# Fitting a nanobody to the cyanobacterial protein AM1_1885

A lone arginine stood out at this site on UPF0367 protein AM1_1885, from Cyanobacteriota. It sat on a strand, near a loop and a helix dotted with alanines and glutamines. All structures and outcomes here were computed, so each change in binding was a prediction and never a measurement.

The target, possibly a single domain of the protein: MYTIDISLRGTPLGLSVQRKESADAEALYQQVLAAIKSGNPTILEMTCDREPDKKAAVLVNEITAVQLSDKSGGAGAGRAAGFFELGA

The starting nanobody: QLQLVESGGGLVQAGGSLRLSCTASGSTGDMGWFRQGPGKEREFVAYILEEGDETYYADSVKGRFTISRDNAKNTLYLQMNSLKSEDTAVYYCAAQDEERGPTKFVWGKGTRVTVSS

Predicted complex (target, then binder):
Amino acid sequence: MYTIDISLRGTPLGLSVQRKESADAEALYQQVLAAIKSGNPTILEMTCDREPDKKAAVLVNEITAVQLSDKSGGAGAGRAAGFFELGA
Amino acid sequence: QLQLVESGGGLVQAGGSLRLSCTASGSTGDMGWFRQGPGKEREFVAYILEEGDETYYADSVKGRFTISRDNAKNTLYLQMNSLKSEDTAVYYCAAQDEERGPTKFVWGKGTRVTVSS
Repeated sequence: MYTIDISLRGTPLGLSVQRKESADAEALYQQVLAAIKSGNPTILEMTCDREPDKKAAVLVNEITAVQLSDKSGGAGAGRAAGFFELGA
Repeated sequence: QLQLVESGGGLVQAGGSLRLSCTASGSTGDMGWFRQGPGKEREFVAYILEEGDETYYADSVKGRFTISRDNAKNTLYLQMNSLKSEDTAVYYCAAQDEERGPTKFVWGKGTRVTVSS
């Protein structure tokens, strides 16, 4: 499992999503970077391979950091409800 | 189901040029090129937004590679100039499949590029 961690402005809560394959995780990471750089889209809706029935959406201009890791620890650490977990 | 077919790979001498194409079976969101060299993990090469107005590159290819798209033809391109031996890889097309979700990608089977010295 590969984890994309997204930090949000003004809150210790973040969004953590997982992808089974490293290529899919890298593509998502690049999509998030492109959205931050361009401001397009203004809203990014995500799903997680671990919780495929759930959706979460973030305002792109509220993203303060994005991290890709090959550890499940990011998604499993600090057991927040749903997608969200406490940011660093 | 959205499908992607890459073409244009081949053998080329260092310093040469090659143009890759990727045809999608339907409309896509953002698209990108990734590559996997011998014994390496798949790595990012270039990314282009759905409208084609913004492009992003890995540092290793900036100034040498150009990504573009023709949405009327559902086709993604990669113009590769000043090729180096380290550019040897299988090149993969990736596209957002909006039916599966805005952050879900589909992949082509890849096209092989070999750069000889």

Numbering runs sequentially along each chain, with no antibody scheme. In the starting model, the binder's framework and second binding loop (CDR2) lay along the target helix, while its third loop (CDR3) reached target Arg19. Every swap was made in the binder, and each variant was built on and compared with the incumbent, the best design so far.

1. The swaps p.Glu54Lys and p.Tyr56Trp, at the far end of CDR2, came out behind in the prediction. Binder Glu54 had rested against target Ser38, and binder Tyr56 against target Ala34 and Lys37. The variant could not be placed reliably. A positive charge near Lys37 or the larger ring might have been responsible.

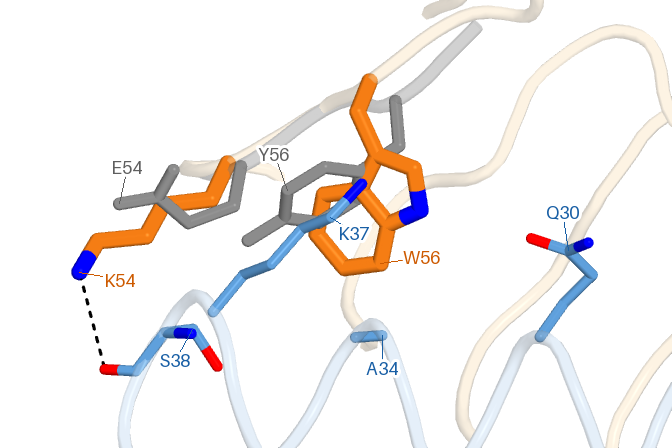
The swaps p.Glu54Lys and p.Tyr56Trp are shown with old side chains in gray, new ones in orange, and target Gln30, Ala34, Lys37 and Ser38 in blue. Only one of the repeated predictions is pictured each time, with dashes for its possible hydrogen bonds; the discussion ignores those that don't recur across predictions.

2. Pairing p.Leu49Met in CDR2 with p.Gln96Tyr at the base of CDR3 put the design far behind. Binder Leu49 had only grazed target Ala34, Ser38 and Asn40, as binder Gln96 had target Gln31. No dependable complex emerged, so these light contacts left the large loss unexplained.

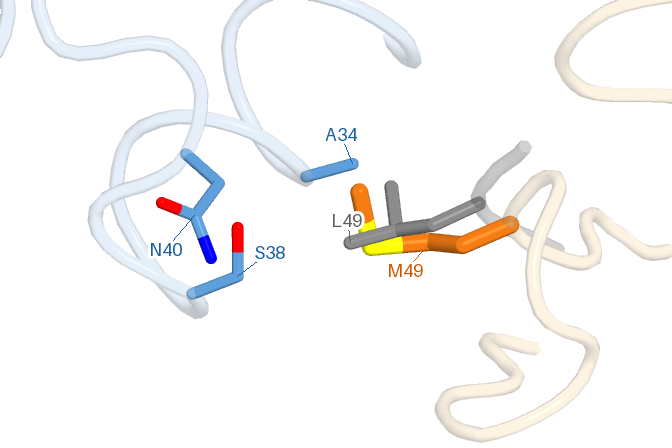
The swap p.Leu49Met appears beside target Ala34, Ser38 and Asn40.

3. On its own, p.Phe105His in CDR3 came out behind. The phenylalanine had lain against Ala27 and Gln31 of the target helix. Histidine kept those contacts, reached target Leu28 and hydrogen-bonded to Gln31. The added contacts brought no benefit, perhaps because burying a polar ring cost more than the bond repaid.

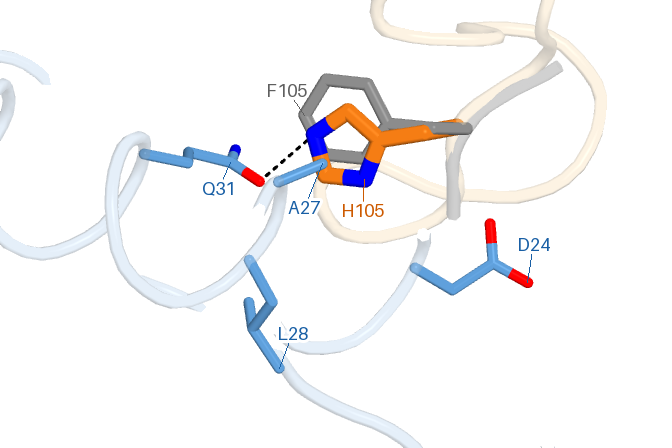
Target Asp24, Ala27, Leu28 and Gln31 surround p.Phe105His.

4. The CDR3 pair p.Gln96His and p.Thr103Leu fell far behind in the prediction. Binder Gln96 had made little contact, but Thr103 had hydrogen-bonded to target Arg19 through both backbone and side chain while nestling against target Leu28, Leu44 and Met46. The variant's position was uncertain, though leucine's lack of a hydroxyl was a plausible cause of the loss.

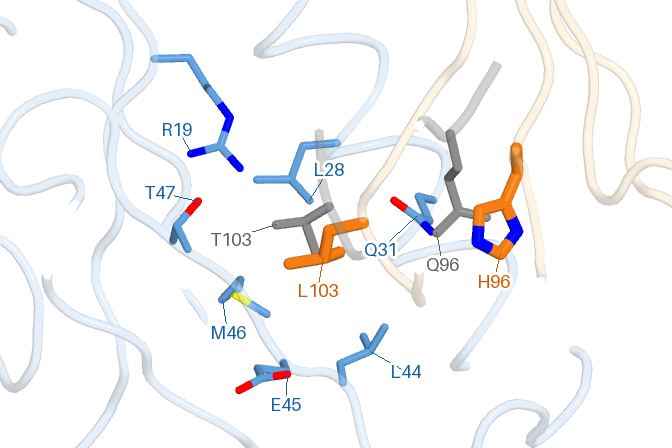
The swaps p.Gln96His and p.Thr103Leu appear with target residues including Arg19, Gln31 and Met46.

5. With p.Thr103Val alone, the design also came out far behind, and the model found no convincing placement. Valine is nearly threonine's shape, with a methyl replacing the hydroxyl. This suggested that the polar link to target Arg19 mattered, despite the hydrophobic neighbours.

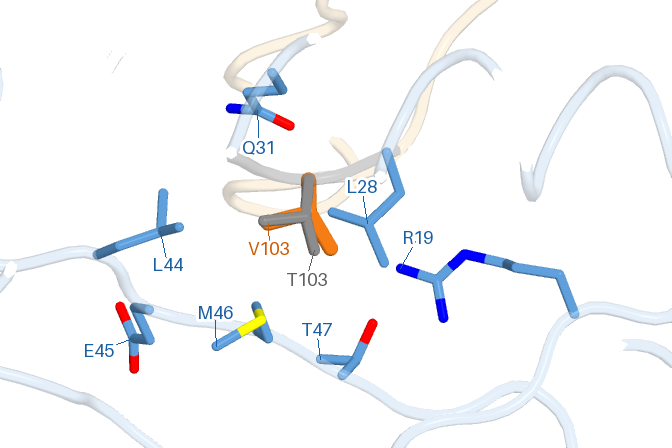
Target Arg19, Leu28, Leu44 and Met46 are among the residues around p.Thr103Val.

6. The swap p.Thr103Arg finished far behind as well. No trustworthy arrangement replaced threonine's contacts. A long, positive side chain probably suited neither the available space nor the charge of target Arg19.

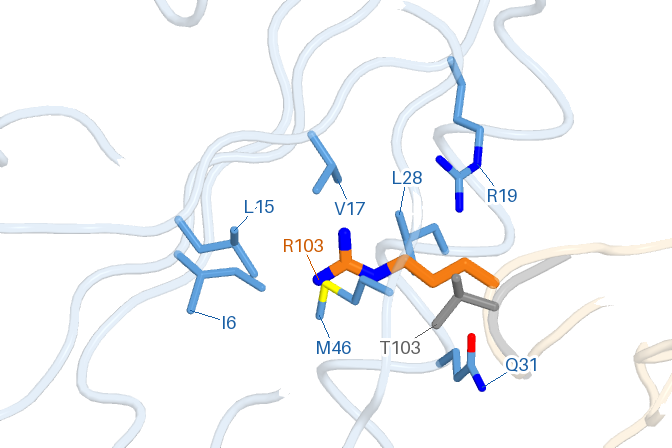
Laid onto the earlier design's pose, p.Thr103Arg appears with target residues including Val17, Arg19, Leu28 and Met46.

7. Combining p.Tyr47Trp, at the start of CDR2, with p.Pro102Arg in CDR3 left the variant far behind. Binder Tyr47 had covered target Gln31 and Ala34, while binder Pro102 had touched target Glu45 and made a backbone hydrogen bond to Gln31. Added bulk at either position could have disturbed this fit, but the new complex was too uncertain to tell.

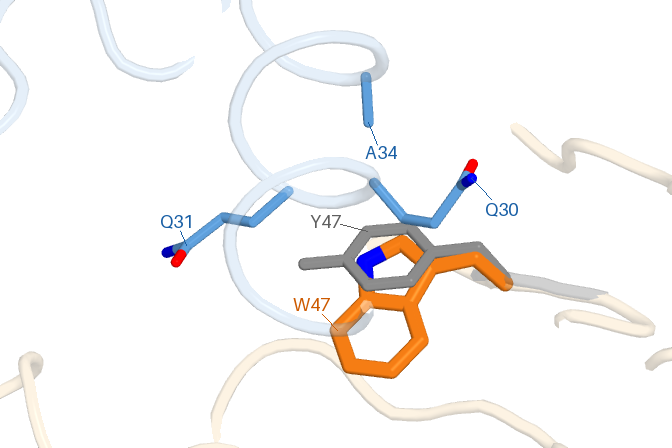
The swap p.Tyr47Trp is overlaid on the earlier design's pose beside target Gln30, Gln31 and Ala34.

8. The swaps p.Tyr56Phe and p.Phe105Tyr came out far behind in the prediction. One removed a hydroxyl from the ring facing target Ala34 and Lys37, and the other added one to the ring facing target Ala27 and Gln31. These modest changes left no reliable binding mode, and their effects could not be separated.

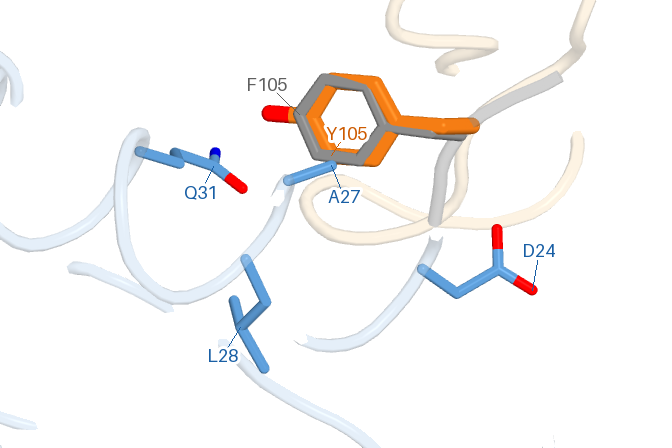
The swap p.Phe105Tyr is shown with target Asp24, Ala27, Leu28 and Gln31.

9. A variant carrying p.Tyr47Gln and p.Tyr56Asp trailed the incumbent by a wide margin. Both tyrosines had leaned on the helix around target Ala34. Their smaller, polar replacements could not be positioned with confidence, and presumably lacked the broad surface the rings had offered.

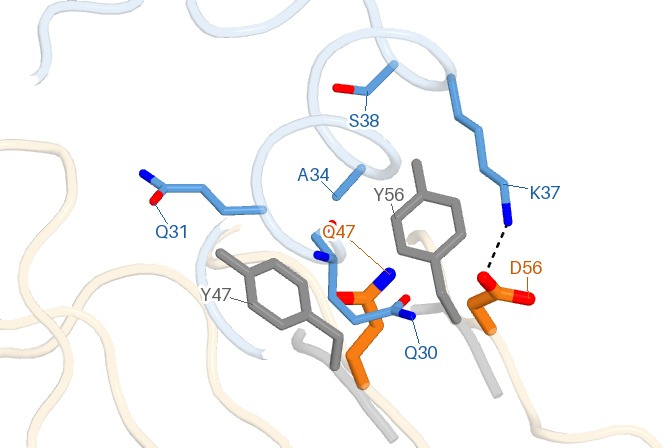
Target Gln30, Gln31, Ala34, Lys37 and Ser38 accompany p.Tyr47Gln and p.Tyr56Asp.

10. Together, p.Thr103Leu and p.Lys104Glu landed far behind, without a credible complex. Binder Lys104 had sat against the like-charged target Arg19 but formed a salt bridge with target Asp49. Glutamate would be expected to turn that bridge into a repulsion, while leucine again removed the neighbouring hydroxyl.

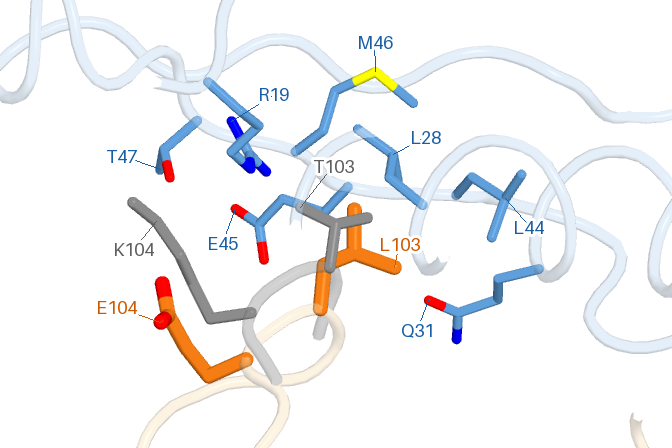
The swaps p.Thr103Leu and p.Lys104Glu appear with target residues including Arg19, Met46 and Thr47.

11. The pair p.Thr103Asp and p.Phe105Thr came out ahead in the prediction and became the incumbent. Binder Asp103 kept the backbone hydrogen bond to target Arg19, formed a salt bridge with it, and hydrogen-bonded to the backbone and side chain of target Thr47. It still touched target Met46 but left the leucines, while the smaller binder Thr105 retained only target Ala27. Elsewhere, binder Lys104 gained a hydrogen bond to Thr47, and binder Phe44 and Pro102 lost touch with target Glu26 and Glu45, respectively. The richer polar network was a likely benefit, though neither swap was tested alone.

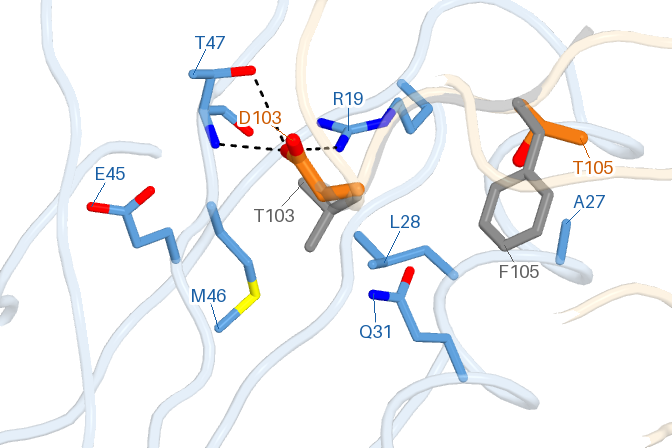
The swaps p.Thr103Asp and p.Phe105Thr appear with target residues including Arg19, Ala27, Met46 and Thr47.

12. Next, p.Thr105His came out behind. Where threonine had touched only target Ala27, histidine again added Leu28 and Gln31, with a hydrogen bond to the latter. It had now lost to both a hydrophobic ring and a small polar residue, which the contacts alone did not explain.

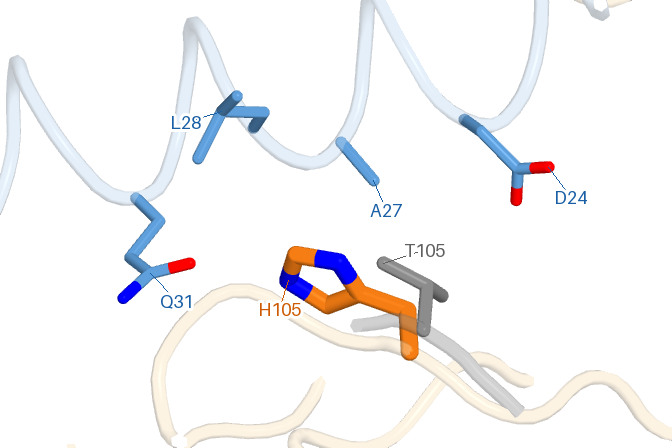
Target Asp24, Ala27, Leu28 and Gln31 surround p.Thr105His.

13. The single swap p.Gln96Leu moved ahead in the prediction and was kept. Glutamine had merely brushed target Gln31, whereas leucine settled against it, and binder Pro102 regained its contact with target Glu45. A branched hydrophobic side chain seemed to fill this spot better, and may have steadied CDR3.

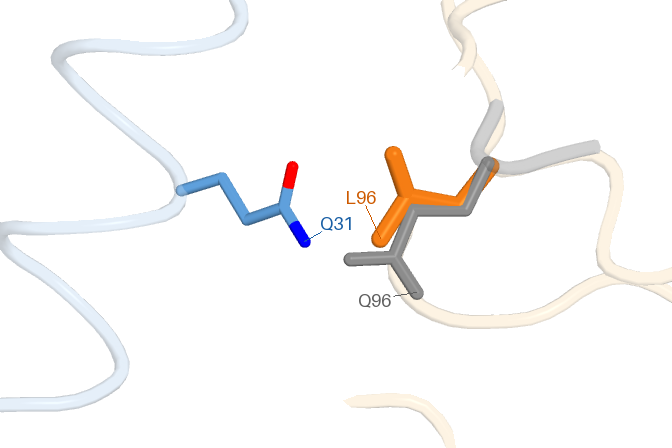
The swap p.Gln96Leu is shown beside target Gln31.

14. With p.Tyr56Asn, the design dropped far behind. Asparagine made a hydrogen bond to target Gln30 but gave up tyrosine's packing against target Ala34 and Lys37. An exposed hydrogen bond competes with water, and was apparently a poor trade for that surface.

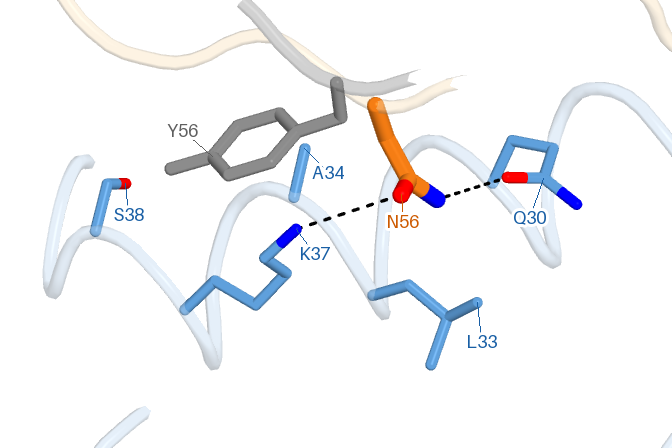
Target Gln30, Leu33, Ala34, Lys37 and Ser38 accompany p.Tyr56Asn.

15. The swap p.Lys104Asn also came out far behind, and its placement was unresolved. Lysine had linked to target Thr47 and Asp49. The short, neutral asparagine could form no salt bridge, a loss that probably outweighed any relief from repulsion by target Arg19.

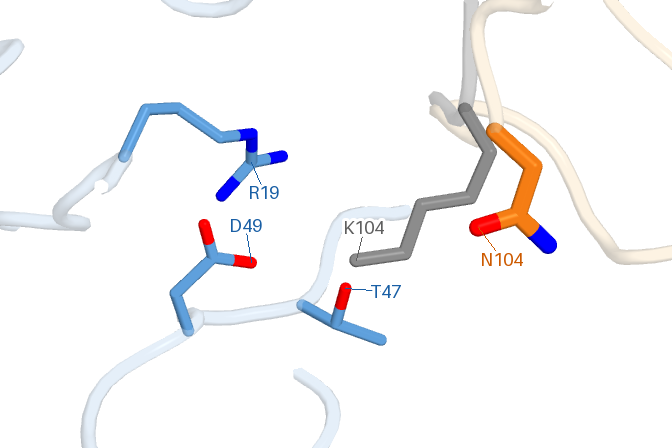
The swap p.Lys104Asn appears with target Arg19, Thr47 and Asp49.

16. The charge-preserving swaps p.Glu54Asp and p.Lys104Arg came out ahead, and both were carried forward. Binder Arg104 kept the hydrogen bond to target Thr47 and the bridge to Asp49, and also lay against target Arg19, as flat arginine groups can despite their like charge. Binder Asp54 only skimmed target Ser38, as glutamate had in the incumbent. Binder Tyr56 gained a hydrogen bond to the Ser38 backbone, and binder Asp103 added packing against Thr47. With gains near both swaps, neither could take sole credit.

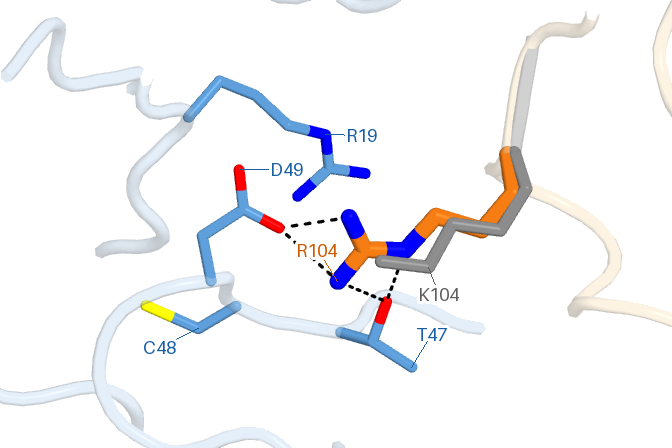
Target Arg19, Thr47, Cys48 and Asp49 surround p.Lys104Arg.

17. In CDR2, p.Leu49Thr with p.Glu50Ser finished behind in the prediction. Leucine's faint contacts with target Ala34, Ser38 and Asn40 vanished, and binder position 50 had no lasting contact before or after. The newly gained Tyr56 hydrogen bond and Asp103 packing disappeared too, suggesting that peripheral binder residues helped position the central ones.

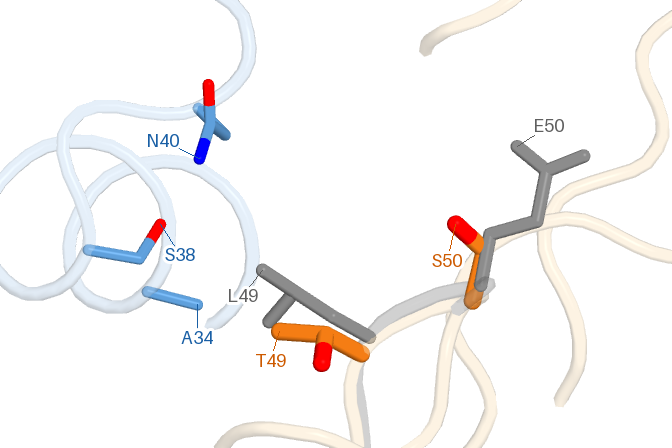
The swaps p.Leu49Thr and p.Glu50Ser appear with target Ala34, Ser38 and Asn40.

18. The CDR3 swaps p.Glu99Arg and p.Pro102Ser came out about level, so the incumbent stayed. Binder position 99 made no consistent target contact with either charge. Serine kept proline's backbone hydrogen bond to target Gln31 and lost the contact with target Glu45, which therefore seemed dispensable.

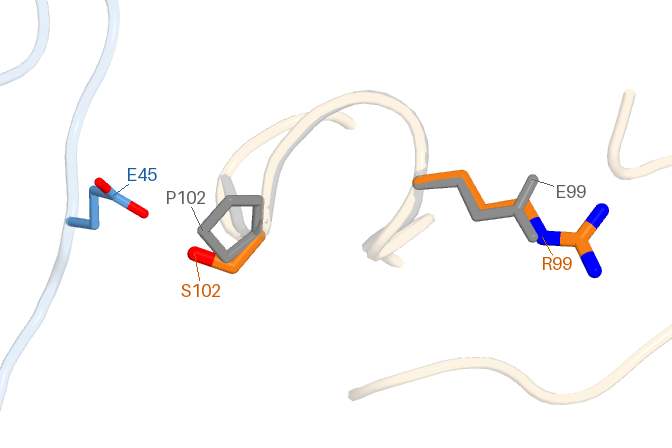
The swaps p.Glu99Arg and p.Pro102Ser are shown with target Glu45.

19. Joining p.Tyr56Asn to p.Pro102Arg put the variant far behind. Binder Asn56 and the backbone of Thr55 hydrogen-bonded to target Lys37, but tyrosine's packing and its bond to target Ser38 were gone. Binder Arg102 kept only the backbone bond to target Gln31, and binder Phe34 and Asp103 lost packing against target Gln30 and Thr47, respectively. Given variant 14, losing the tyrosine may have been enough.

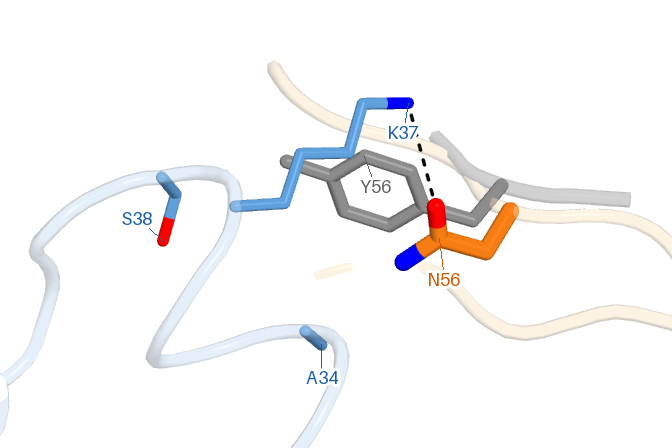
The swap p.Tyr56Asn appears beside target Ala34, Lys37 and Ser38.

The best design overall was variant 16, which carried p.Glu54Asp, p.Gln96Leu, p.Thr103Asp, p.Lys104Arg and p.Phe105Thr. It came out far ahead of the starting nanobody in the prediction, with a confidently modelled interface.

Its sequence: QLQLVESGGGLVQAGGSLRLSCTASGSTGDMGWFRQGPGKEREFVAYILEEGDDTYYADSVKGRFTISRDNAKNTLYLQMNSLKSEDTAVYYCAALDEERGPDRTVWGKGTRVTVSS

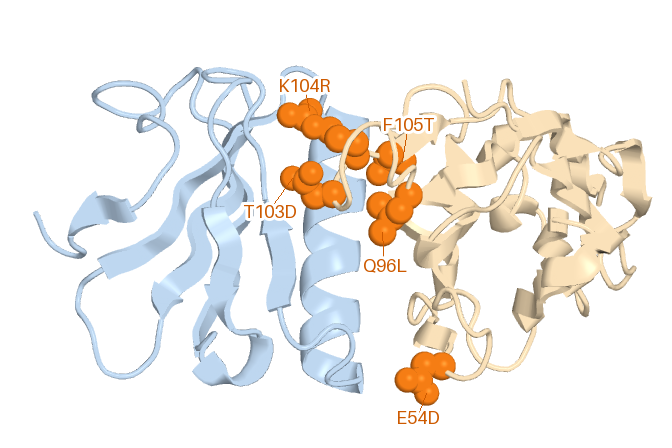
The whole final complex is shown with the target in pale blue, the binder in pale orange and the side chains that differ from the start as orange spheres.

Against this target, the predictions favored a polar grip on the strand and loop. Binder position 103 did best with a short hydrogen-bond acceptor, aspartate in the best design, facing target Arg19 and Thr47. Position 104 called for a long, positive side chain reaching target Asp49.

Along the helix, they favored close packing: binder Tyr56 over target Ala34 and Lys37, binder Leu96 against target Gln31, and a small Thr105 as sufficient against target Ala27. Binder Tyr47 also covered the helix but was never changed alone, and the framework contacts from Phe34, Arg42, Phe44 and Trp107 went untested. Positions 99 and 102 appeared more forgiving, at least of arginine and serine, respectively.

The predictions argued against hydrophobic or positive residues at binder position 103, removing the positive charge at 104, histidine at 105, small polar residues at 56, and trimming 49 and 50 together. On the helix, they gave no reason to trade good packing for a new hydrogen bond.